Designing a Minibinder Against Ribonuclease VapC

The target is the bacterial ribonuclease VapC: MRSAGAILGKRPDVDYLLDTNFLIGLWRQPQAGPEARFLEANGDCVLALPWIAKGEFLAGAVIAGHSAARVQQFLATYPLTLPTDATLAIYARLYAALHKSRSAVGINDLWIAASAIEHRLPLLTRNVRELSRVAELKVVDYAAN

The starting design is an 82-residue minibinder: MKPTAEEAEEIVNRFLKENFGLSPEDVILFLHVNSDKGYHWGARAAATKVDPDADERTYIFFVFWVDIKTGKLKYRHRVIRQ

Here is the predicted structure of the unmutated complex.
């Protein structure tokens, strides 16, 4: 019998990849912000966290002097995407295309997009305007009705 | 911890033990968002299992929606092996 796989009562799909701003918003307003409202309305969805977004959140938490233990507890409940050779190849392709068009997408956002494309996940973000410029990326605004 | 949060935690821990064989010490649990007067809770959980024979870690991530009045819960999970 497969260990964790054999205990699936529901489909183990990830529904969305989230960005750093989602983590920040939820950390700051866990009861009342648009991130909290999204989770309330979509309480059975599964959200994955790309390594870059985790790194950005950790850096902000260190700067702000937040408890390492509480930060770890908060972050540990999200499955983590890690970079692979496919991530690198997708990033390189996106970078070259956006460089040609001189599009203004932040480097960390581009890594997040590459991860979302690799895993065929929509990216849950409020940065729709900039990220809609990334081909192949599905973007969902978690603050839109 | 508020009494209703403790009730939600108890429901989740019982579910994890009965259905996944996971004791509270095996699980990181985070309760979040209360959608009404303390009776509906969101929760997220993570557990790690190590297979000593395969030198492999299995990570299990859960999302829960719990109604503490009825004891009903919905869940989804993802298994990741590394």
């Amino acid at each position: 019998m497969r260990s964790a796989g054999a205990i699936l009562g529901k489909r183990p799909d990830v529904d969305y990849l989230l960005d750093t701003n989602f983590l920040i918003g939820l950390w700051r307003q866990p009861q009342a912000g648009p991130e909290a409202r999204f989770l309330e309305a979509n309480g059975d969805c599964v959200l994955a966290l790309p390594w870059i977004a985790k790194g950005e959140f950790l850096a902000g938490a260190v700067i702000a002097g937040h408890s390492a233990a509480r930060v770890q507890q908060f972050l540990a409940t999200y499955p983590l995407t890690l970079p692979t050779d496919a991530t690198l190849a997708i990033y390189a392709r996106l970078y070259a295309a956006l460089h040609k068009s001189r599009s203004a997408v932040g480097i960390n956002d581009l890594w997040i997009a590459a991860s979302a494309i690799e895993h065929r996940l929509p990216l849950l973000t409020r940065n729709v305007r900039e990220l809609s410029r990334v081909a192949e990326l599905k973007v969902v605004d978690y603050a839109a009705n | 911890m508020k009494p209703t949060a403790e009730e939600a935690e108890e429901i989740v821990n019982r579910f994890l033990k009965e259905n996944f064989g996971l004791s509270p010490e095996d699980v990181i649990l985070f309760l979040h968002v209360n959608s009404d007067k303390g009776y509906h809770w969101g929760a997220r959980a993570a557990a790690t299992k190590v297979d000593p024979d395969a030198d492999e870690r299995t990570y299990i991530f859960f999302v829960f929606w719990v109604d503490i009045k009825t004891g009903k819960l919905k869940y989804r999970h993802r298994v990741i092996r590394q």

The binder lays four strands across a site made mostly of helices and loops. There the target offers nonpolar and aromatic side chains, including Leu39, Phe74, Tyr78 and Pro79, and acidic ones, including Asp15, Glu40 and Asp44. All structures and outcomes described here are computed predictions, unverified by measurement. Each design is built from, and compared with, the best so far, called the current lead.

The first design swaps binder Ile60→Leu and Gln82→Leu. Ile60, on the third strand, has no lasting target contact, and the terminal Gln82 only grazes target Leu82. The predicted binding verdict is a large improvement. Leu60 also lacks a firm contact, and the new Leu82 merely brushes target Leu80, but the binder shifts position. Its His32 leaves target Leu39 to meet Leu26 and Phe74 and hydrogen-bond to Thr77, while its Leu29 loses a backbone hydrogen bond to target Gln73. This reseating may explain a gain that the swapped residues' own contacts do not. Both swaps carry forward.

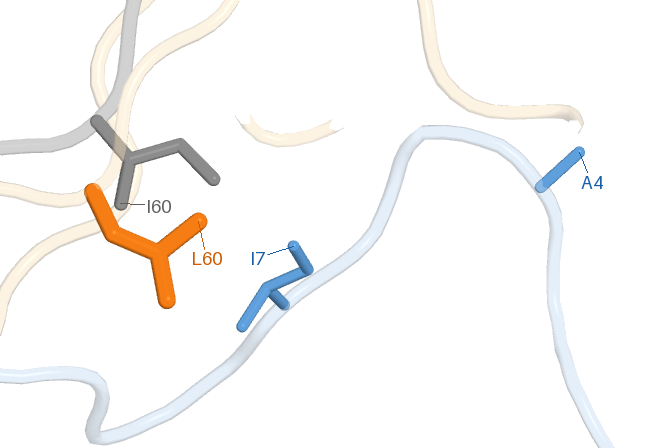
Binder Ile60→Leu is shown with target Ala4 and Ile7, with the old side chain gray, the new one orange and the target residues blue. These views use one predicted model apiece and draw its polar contacts as dashes; the text goes by what most predictions agree on, which may be fewer bonds.

The next design combines binder Phe30→Tyr and Lys37→Glu. Phe30, on the first strand, rests against target Trp27, Arg70, Gln73 and Phe74. Lys37, in a loop, touches target Glu40 and lies near the like-charged target Arg37. With these swaps, binding is expected to decrease relative to the current lead. Tyr30 hydrogen-bonds to target Arg70 but loses Trp27, and Glu37 sits against target Glu40. Either lost aromatic packing or repulsion between acids could be responsible, and neither swap is kept.

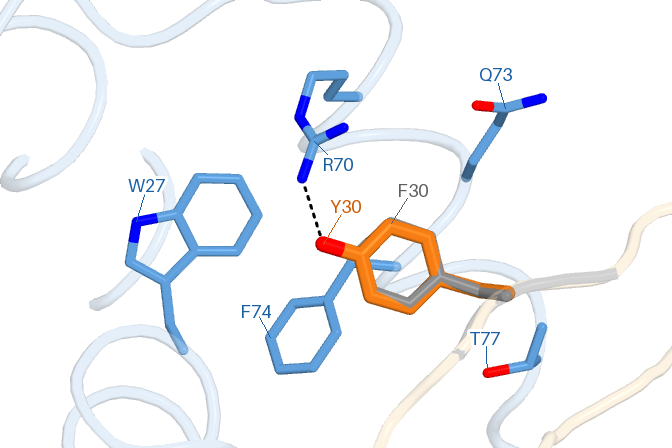
Binder Phe30→Tyr is shown with target Trp27, Arg70, Gln73 and Phe74.

Binder His32→Ile comes with the reversal Leu60→Ile. His32, on the first strand, contacts target Leu26, Phe74 and Tyr78 and hydrogen-bonds to Thr77, while Leu60 has no regular partner. The model estimates that the pair diminishes binding, so it is dropped. Ile32 preserves the packing, but its side chain cannot hydrogen-bond. Ile60 reaches target Leu8, and binder His40 loses its bond to the backbone of target Gly43. The missing polar contacts probably contribute.

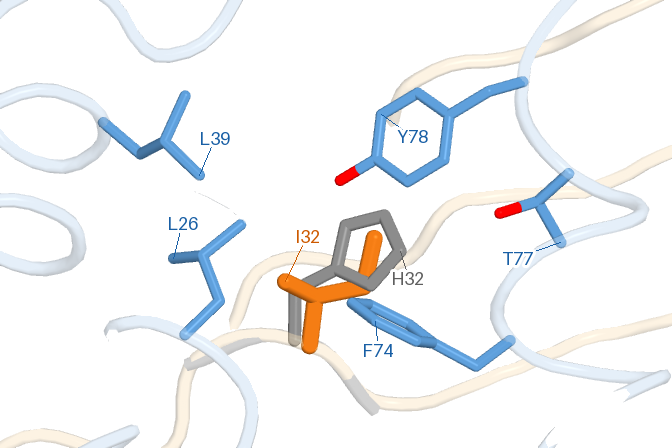
Binder His32→Ile is shown with target Leu26, Phe74, Thr77 and Tyr78.

Binder Lys37→Glu returns alongside Arg76→Tyr. Lys37 touches target Glu40, while Arg76, on the fourth strand, forms a salt bridge with target Asp15 and a hydrogen bond to the Asp44 backbone. The pair greatly weakens predicted binding and is discarded. The binder cannot be placed reliably, so its new contacts are unknown. Removing positive charges while adding a negative one plausibly suits this acidic surface poorly.

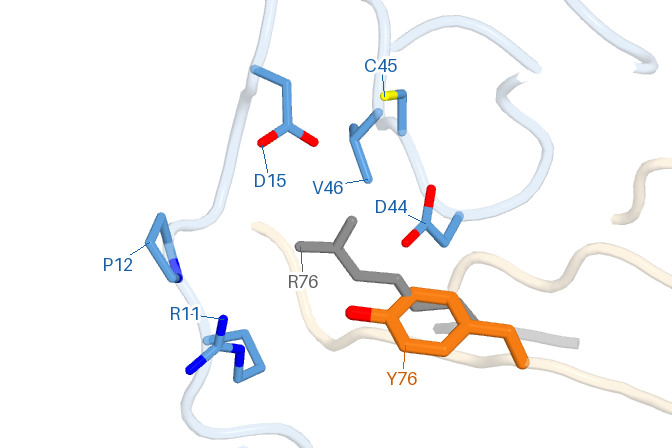
Binder Arg76→Tyr is shown with target Asp15, Asp44 and Val46.

Binder Phe30→Thr and Phe61→Met replace two rings. Phe30 occupies the patch around target Trp27 and Phe74, and Phe61, on the third strand, lies against target Thr77, Tyr78 and Pro79. As modeled, the pair appears to impair binding, and the current lead stands. Thr30 bonds to the backbone of target Gln73 but loses Trp27 and Arg70, while Met61 loses target Tyr78. Binder His32 also trades its bond to target Thr77 for one to the Phe74 backbone. Reduced aromatic packing at either position is a likely cause.

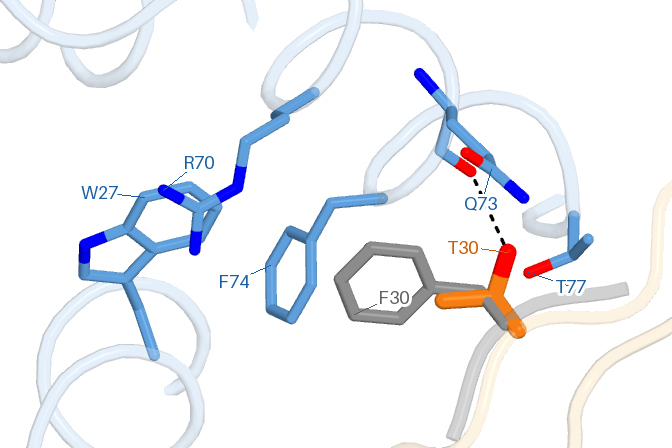
Binder Phe30→Thr is shown with target Trp27, Arg70, Gln73 and Phe74.

Another design pairs binder Arg44→Met with Phe61→Lys. Arg44, on the second strand, touches target Ala76, next to the residues that Phe61 covers. The computed verdict is much worse binding, and both swaps are dropped. Met44 only skims target Ala76 and Thr77, while Lys61 keeps target Thr77 and Pro79 but loses Tyr78. A charged chain is probably a poor substitute for a ring here, although the arginine's loss may also matter.

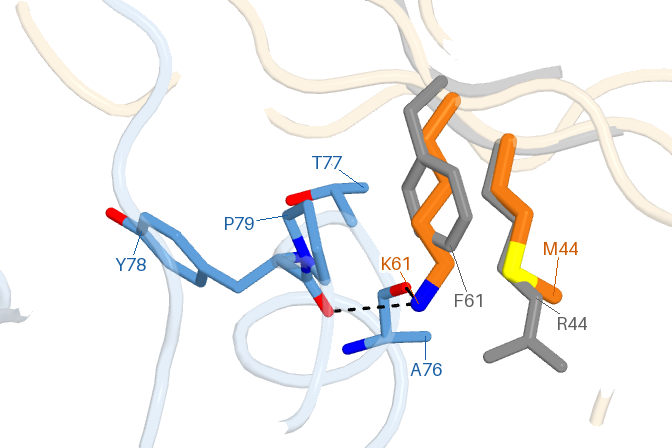
Binder Phe61→Lys and Arg44→Met are shown with target Ala76, Thr77, Tyr78 and Pro79.

Binder Phe30→Leu and Ser35→Leu both alter the first strand. Phe30 contacts the target's Trp27 patch, while Ser35 touches target Gln31 and hydrogen-bonds to Glu40. Binding is expected to fall far below that of the current lead, which stays in place. No dependable bound structure emerges. Leucine supplies neither a ring nor a hydroxyl, and either absence might count.

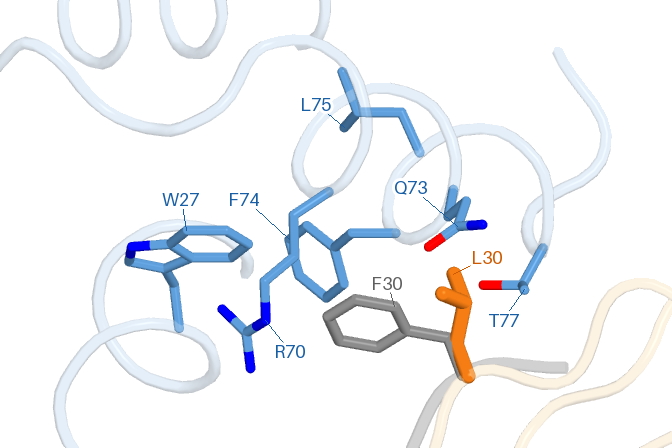
Binder Phe30→Leu is overlaid on the current lead's pose, with target Trp27, Arg70, Gln73 and Phe74.

Binder Phe30→Met and Lys37→Asn change the ring beside target Trp27 and Phe74 and the charge beside target Glu40. The model estimates sharply diminished binding, so neither is retained. The binder's placement is too uncertain for contacts to explain the result, though flexible methionine may fill a ring's space poorly.

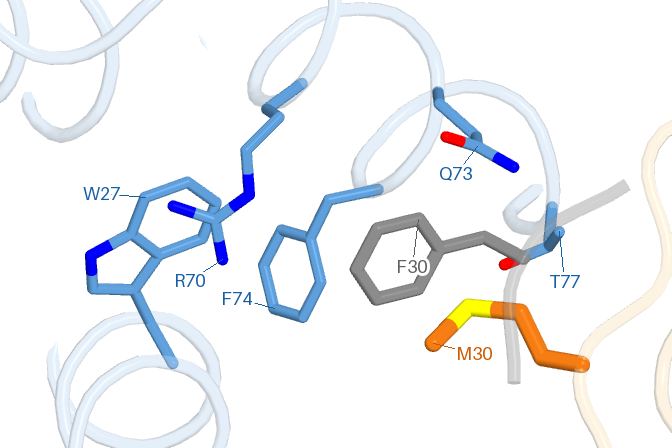
Binder Phe30→Met is shown with target Trp27, Arg70, Gln73 and Phe74.

Binder His32→Tyr and Val33→Trp enlarge neighbors on the first strand. His32 bonds to target Thr77 amid nonpolar side chains, and Val33 meets target Ala36 and Leu39. These swaps severely weaken predicted binding and are set aside. The model settles on no trustworthy arrangement, so crowding by the larger rings is only a possible explanation.

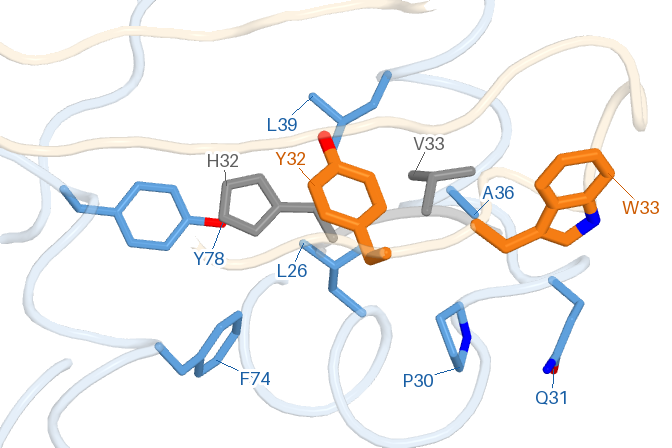
Binder His32→Tyr and Val33→Trp are overlaid on the current lead's pose, with target Leu26, Ala36, Leu39 and Phe74.

Next come binder Gly42→Tyr and Phe61→Asn. Gly42, on the second strand, just reaches target Thr77, which Phe61 covers along with target Tyr78 and Pro79. When modeled, the pair appears to impair binding greatly, and it is not kept. No reliable contacts can be read. Added bulk at position 42 or lost nonpolar surface at 61 could each disturb the fit.

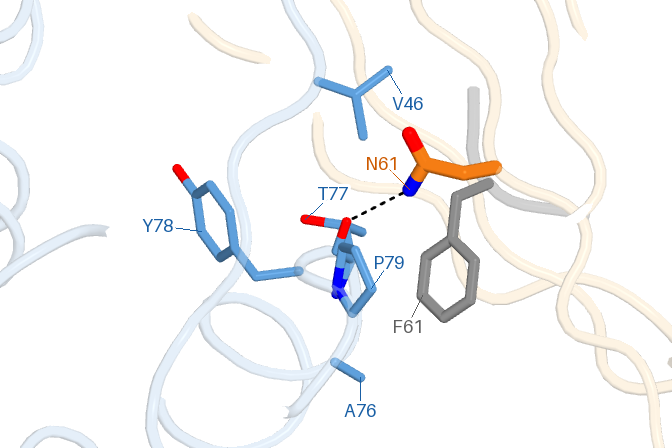
Binder Phe61→Asn is shown with target Thr77, Tyr78 and Pro79.

Binder Lys37→Arg is combined with His40→Asn. Lys37 lies against target Glu40, while His40, on the second strand, touches target Leu39 and bonds to the Gly43 backbone. The predicted verdict is much worse binding, leaving the current lead unchanged. The bound geometry is uncertain. Since arginine preserves the charge, the shorter reach of asparagine is one suspect, but the swaps are not tested separately.

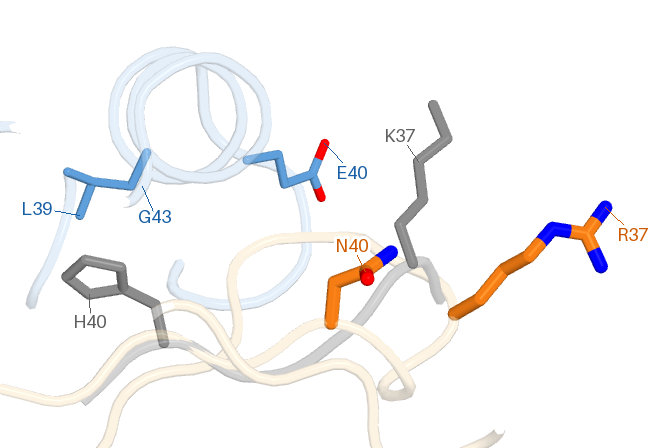
Binder Lys37→Arg and His40→Asn are overlaid on the current lead's pose, with target Leu39, Glu40 and Gly43.

Binder Trp41→Phe accompanies the reversal Leu82→Gln. Trp41, on the second strand, has no persistent target contact, and Leu82 only brushes target Leu80. With these swaps, binding is expected to increase relative to the current lead. Phe41 likewise has no steady partner, but Gln82 now rests against target Pro79 and Leu80 and hydrogen-bonds to the latter's backbone. That terminal anchor is a plausible reason, although Phe41 could help indirectly. This design becomes the current lead.

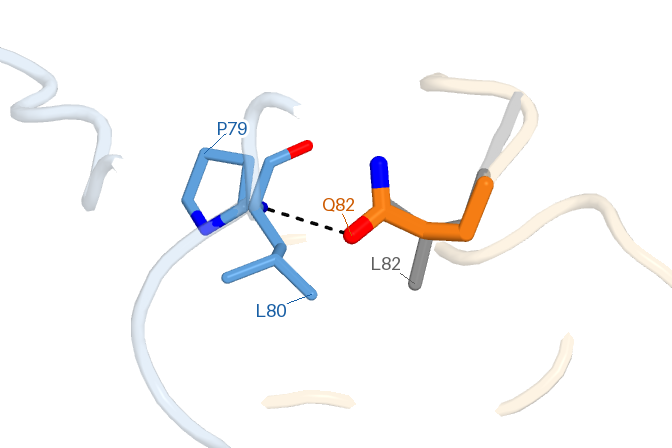
Binder Leu82→Gln is shown with target Pro79 and Leu80.

Binder Tyr75→Phe and Arg78→Lys alter the fourth strand. Tyr75 makes no lasting target contact, whereas Arg78 bonds to the backbones of target Pro12 and Asp13 and touches Val46. The model estimates essentially unchanged binding, and the swaps are not adopted. Lys78 forms a salt bridge with target Asp13, which may offset the lost backbone bonds.

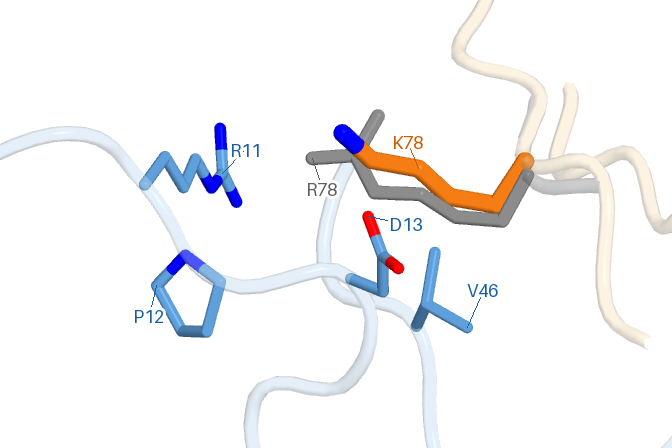
Binder Arg78→Lys is shown with target Pro12, Asp13 and Val46.

Binder Phe61→Gln is paired with Arg76→Lys. Phe61 covers target Thr77, Tyr78 and Pro79, and Arg76 engages target Asp15 and Asp44. The pair greatly weakens computed binding and is rejected. Lys76 preserves the salt bridge and backbone bond, while Gln61 bonds to the backbone of target Thr77 but loses Tyr78. Binder Arg78 also lets go of target Asp13, and binder Gln82 of target Pro79. Loss of the ring seems the likelier cause.

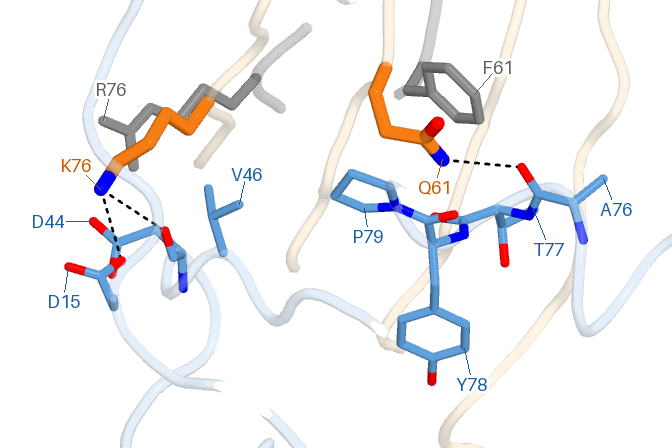
Binder Arg76→Lys and Phe61→Gln are shown with target Asp15, Asp44, Thr77, Tyr78 and Pro79.

Binder Asn34→Asp and Tyr75→Gln follow. Asn34, on the first strand, shares a backbone-to-backbone hydrogen bond with target Pro30, and Tyr75 has no regular partner. As modeled, the pair appears to leave binding about the same, so the current lead remains. Asp34 keeps the bond, presumably because it needs no particular side chain, and Gln75 gains no steady contact. Binder Arg76 loses its bond to the target Asp44 backbone without evident cost.

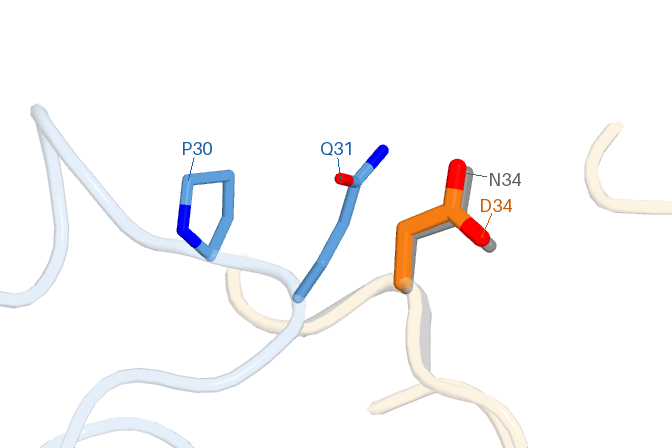
Binder Asn34→Asp is shown with target Pro30 and Gln31.

Binder Arg76→Lys now appears with Lys37→Ile. Arg76 engages target Asp15 and Asp44, and Lys37 touches target Glu40. The predicted binding verdict is steady, and neither swap carries forward. Ile37 still meets target Glu40, while Lys76 bonds to the target Asp44 backbone and touches Val46, without the Asp15 salt bridge. Lysine thus seems tolerable at 76, which further implicates Phe61→Gln in the earlier pairing.

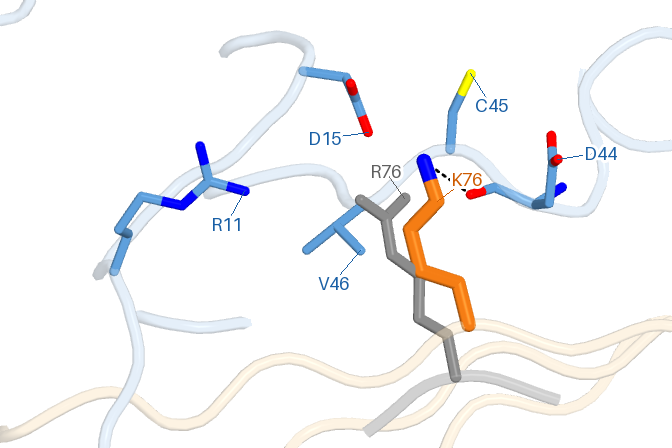
Binder Arg76→Lys is shown with target Asp15, Asp44 and Val46.

Binder Phe30→Tyr and Ser35→Leu are tried together, replacing the ring against target Trp27 and the hydroxyl bonded to target Glu40. Binding is expected to decrease relative to the current lead, so both are dropped. Tyr30 again bonds to target Arg70 and loses Trp27. Leu35 touches target Gln31, Ala36 and Glu40 but forfeits the hydrogen bond. Either loss may outweigh the new contacts.

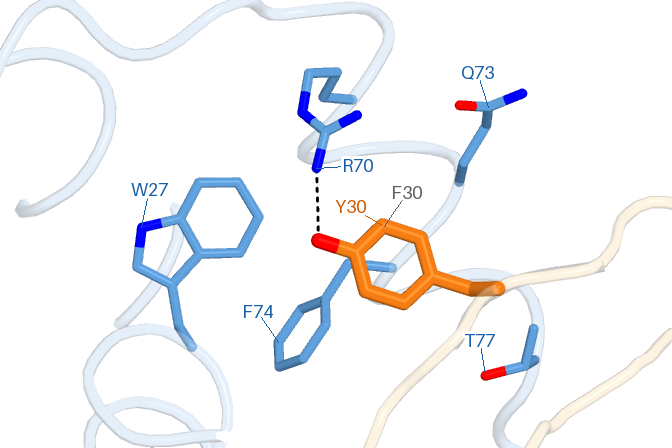
Binder Phe30→Tyr is shown with target Trp27, Arg70, Gln73 and Phe74.

Binder Phe30→Trp is combined with Tyr75→Asp. Phe30 contacts target Trp27, Arg70, Gln73 and Phe74, while Tyr75 has no firm contact. The model estimates little change in binding, and the current lead is retained. Trp30 keeps all of phenylalanine's partners, Asp75 gains none, and binder His32 adds a hydrogen bond to target Tyr78. A ring that still reaches target Trp27 appears to be what suits position 30.

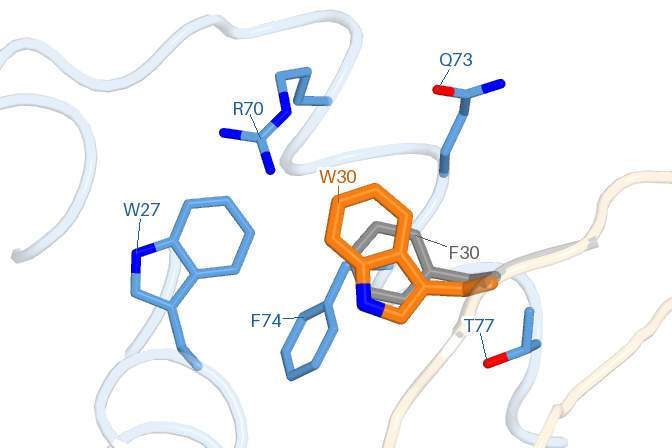
Binder Phe30→Trp is shown with target Trp27, Arg70, Gln73 and Phe74.

The best design overall is the one made by Trp41→Phe and Leu82→Gln, and it is predicted to bind far better than the start. With Gln82 restored, its only net changes are Trp41→Phe and Ile60→Leu, neither in steady contact with the target.

Its sequence is: MKPTAEEAEEIVNRFLKENFGLSPEDVILFLHVNSDKGYHFGARAAATKVDPDADERTYLFFVFWVDIKTGKLKYRHRVIRQ

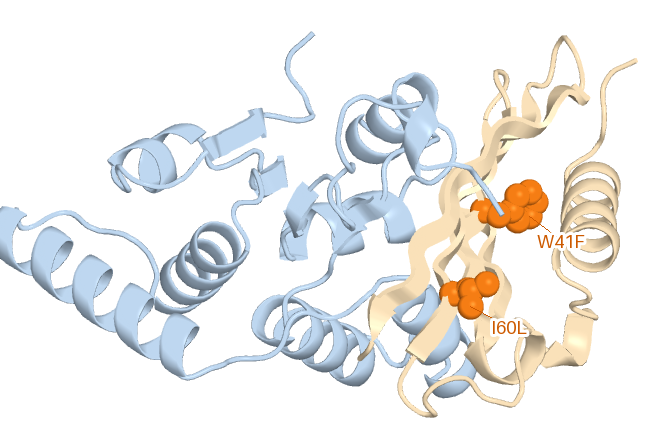
The final complex is shown with the target pale blue, the binder pale orange and the side chains that differ from the start as orange spheres.

Against VapC, the predictions favor an aromatic center with polar anchors around it, although paired swaps make each preference an inference. Binder position 30 suits phenylalanine or tryptophan against target Trp27 and Phe74, and position 61 suits phenylalanine against target Tyr78 and Pro79. Histidine at 32 combines ring packing with a hydrogen bond to target Thr77. Around these, the favored binder has a compact Val33, Ser35 bonded to target Glu40, His40 and Gln82 bonded to the target backbone, and arginine or lysine at 76 and 78 facing the target's acidic loops. Binder position 75 tolerates varied side chains, and 34 accepts aspartate.

The predictions disfavor nonaromatic residues at binder positions 30 and 61, tyrosine at 30 or 76, larger rings at 32 and 33 together, an acid at 37 beside target Glu40, and trading the hydrogen bonds at 32 or 35 for nonpolar packing alone.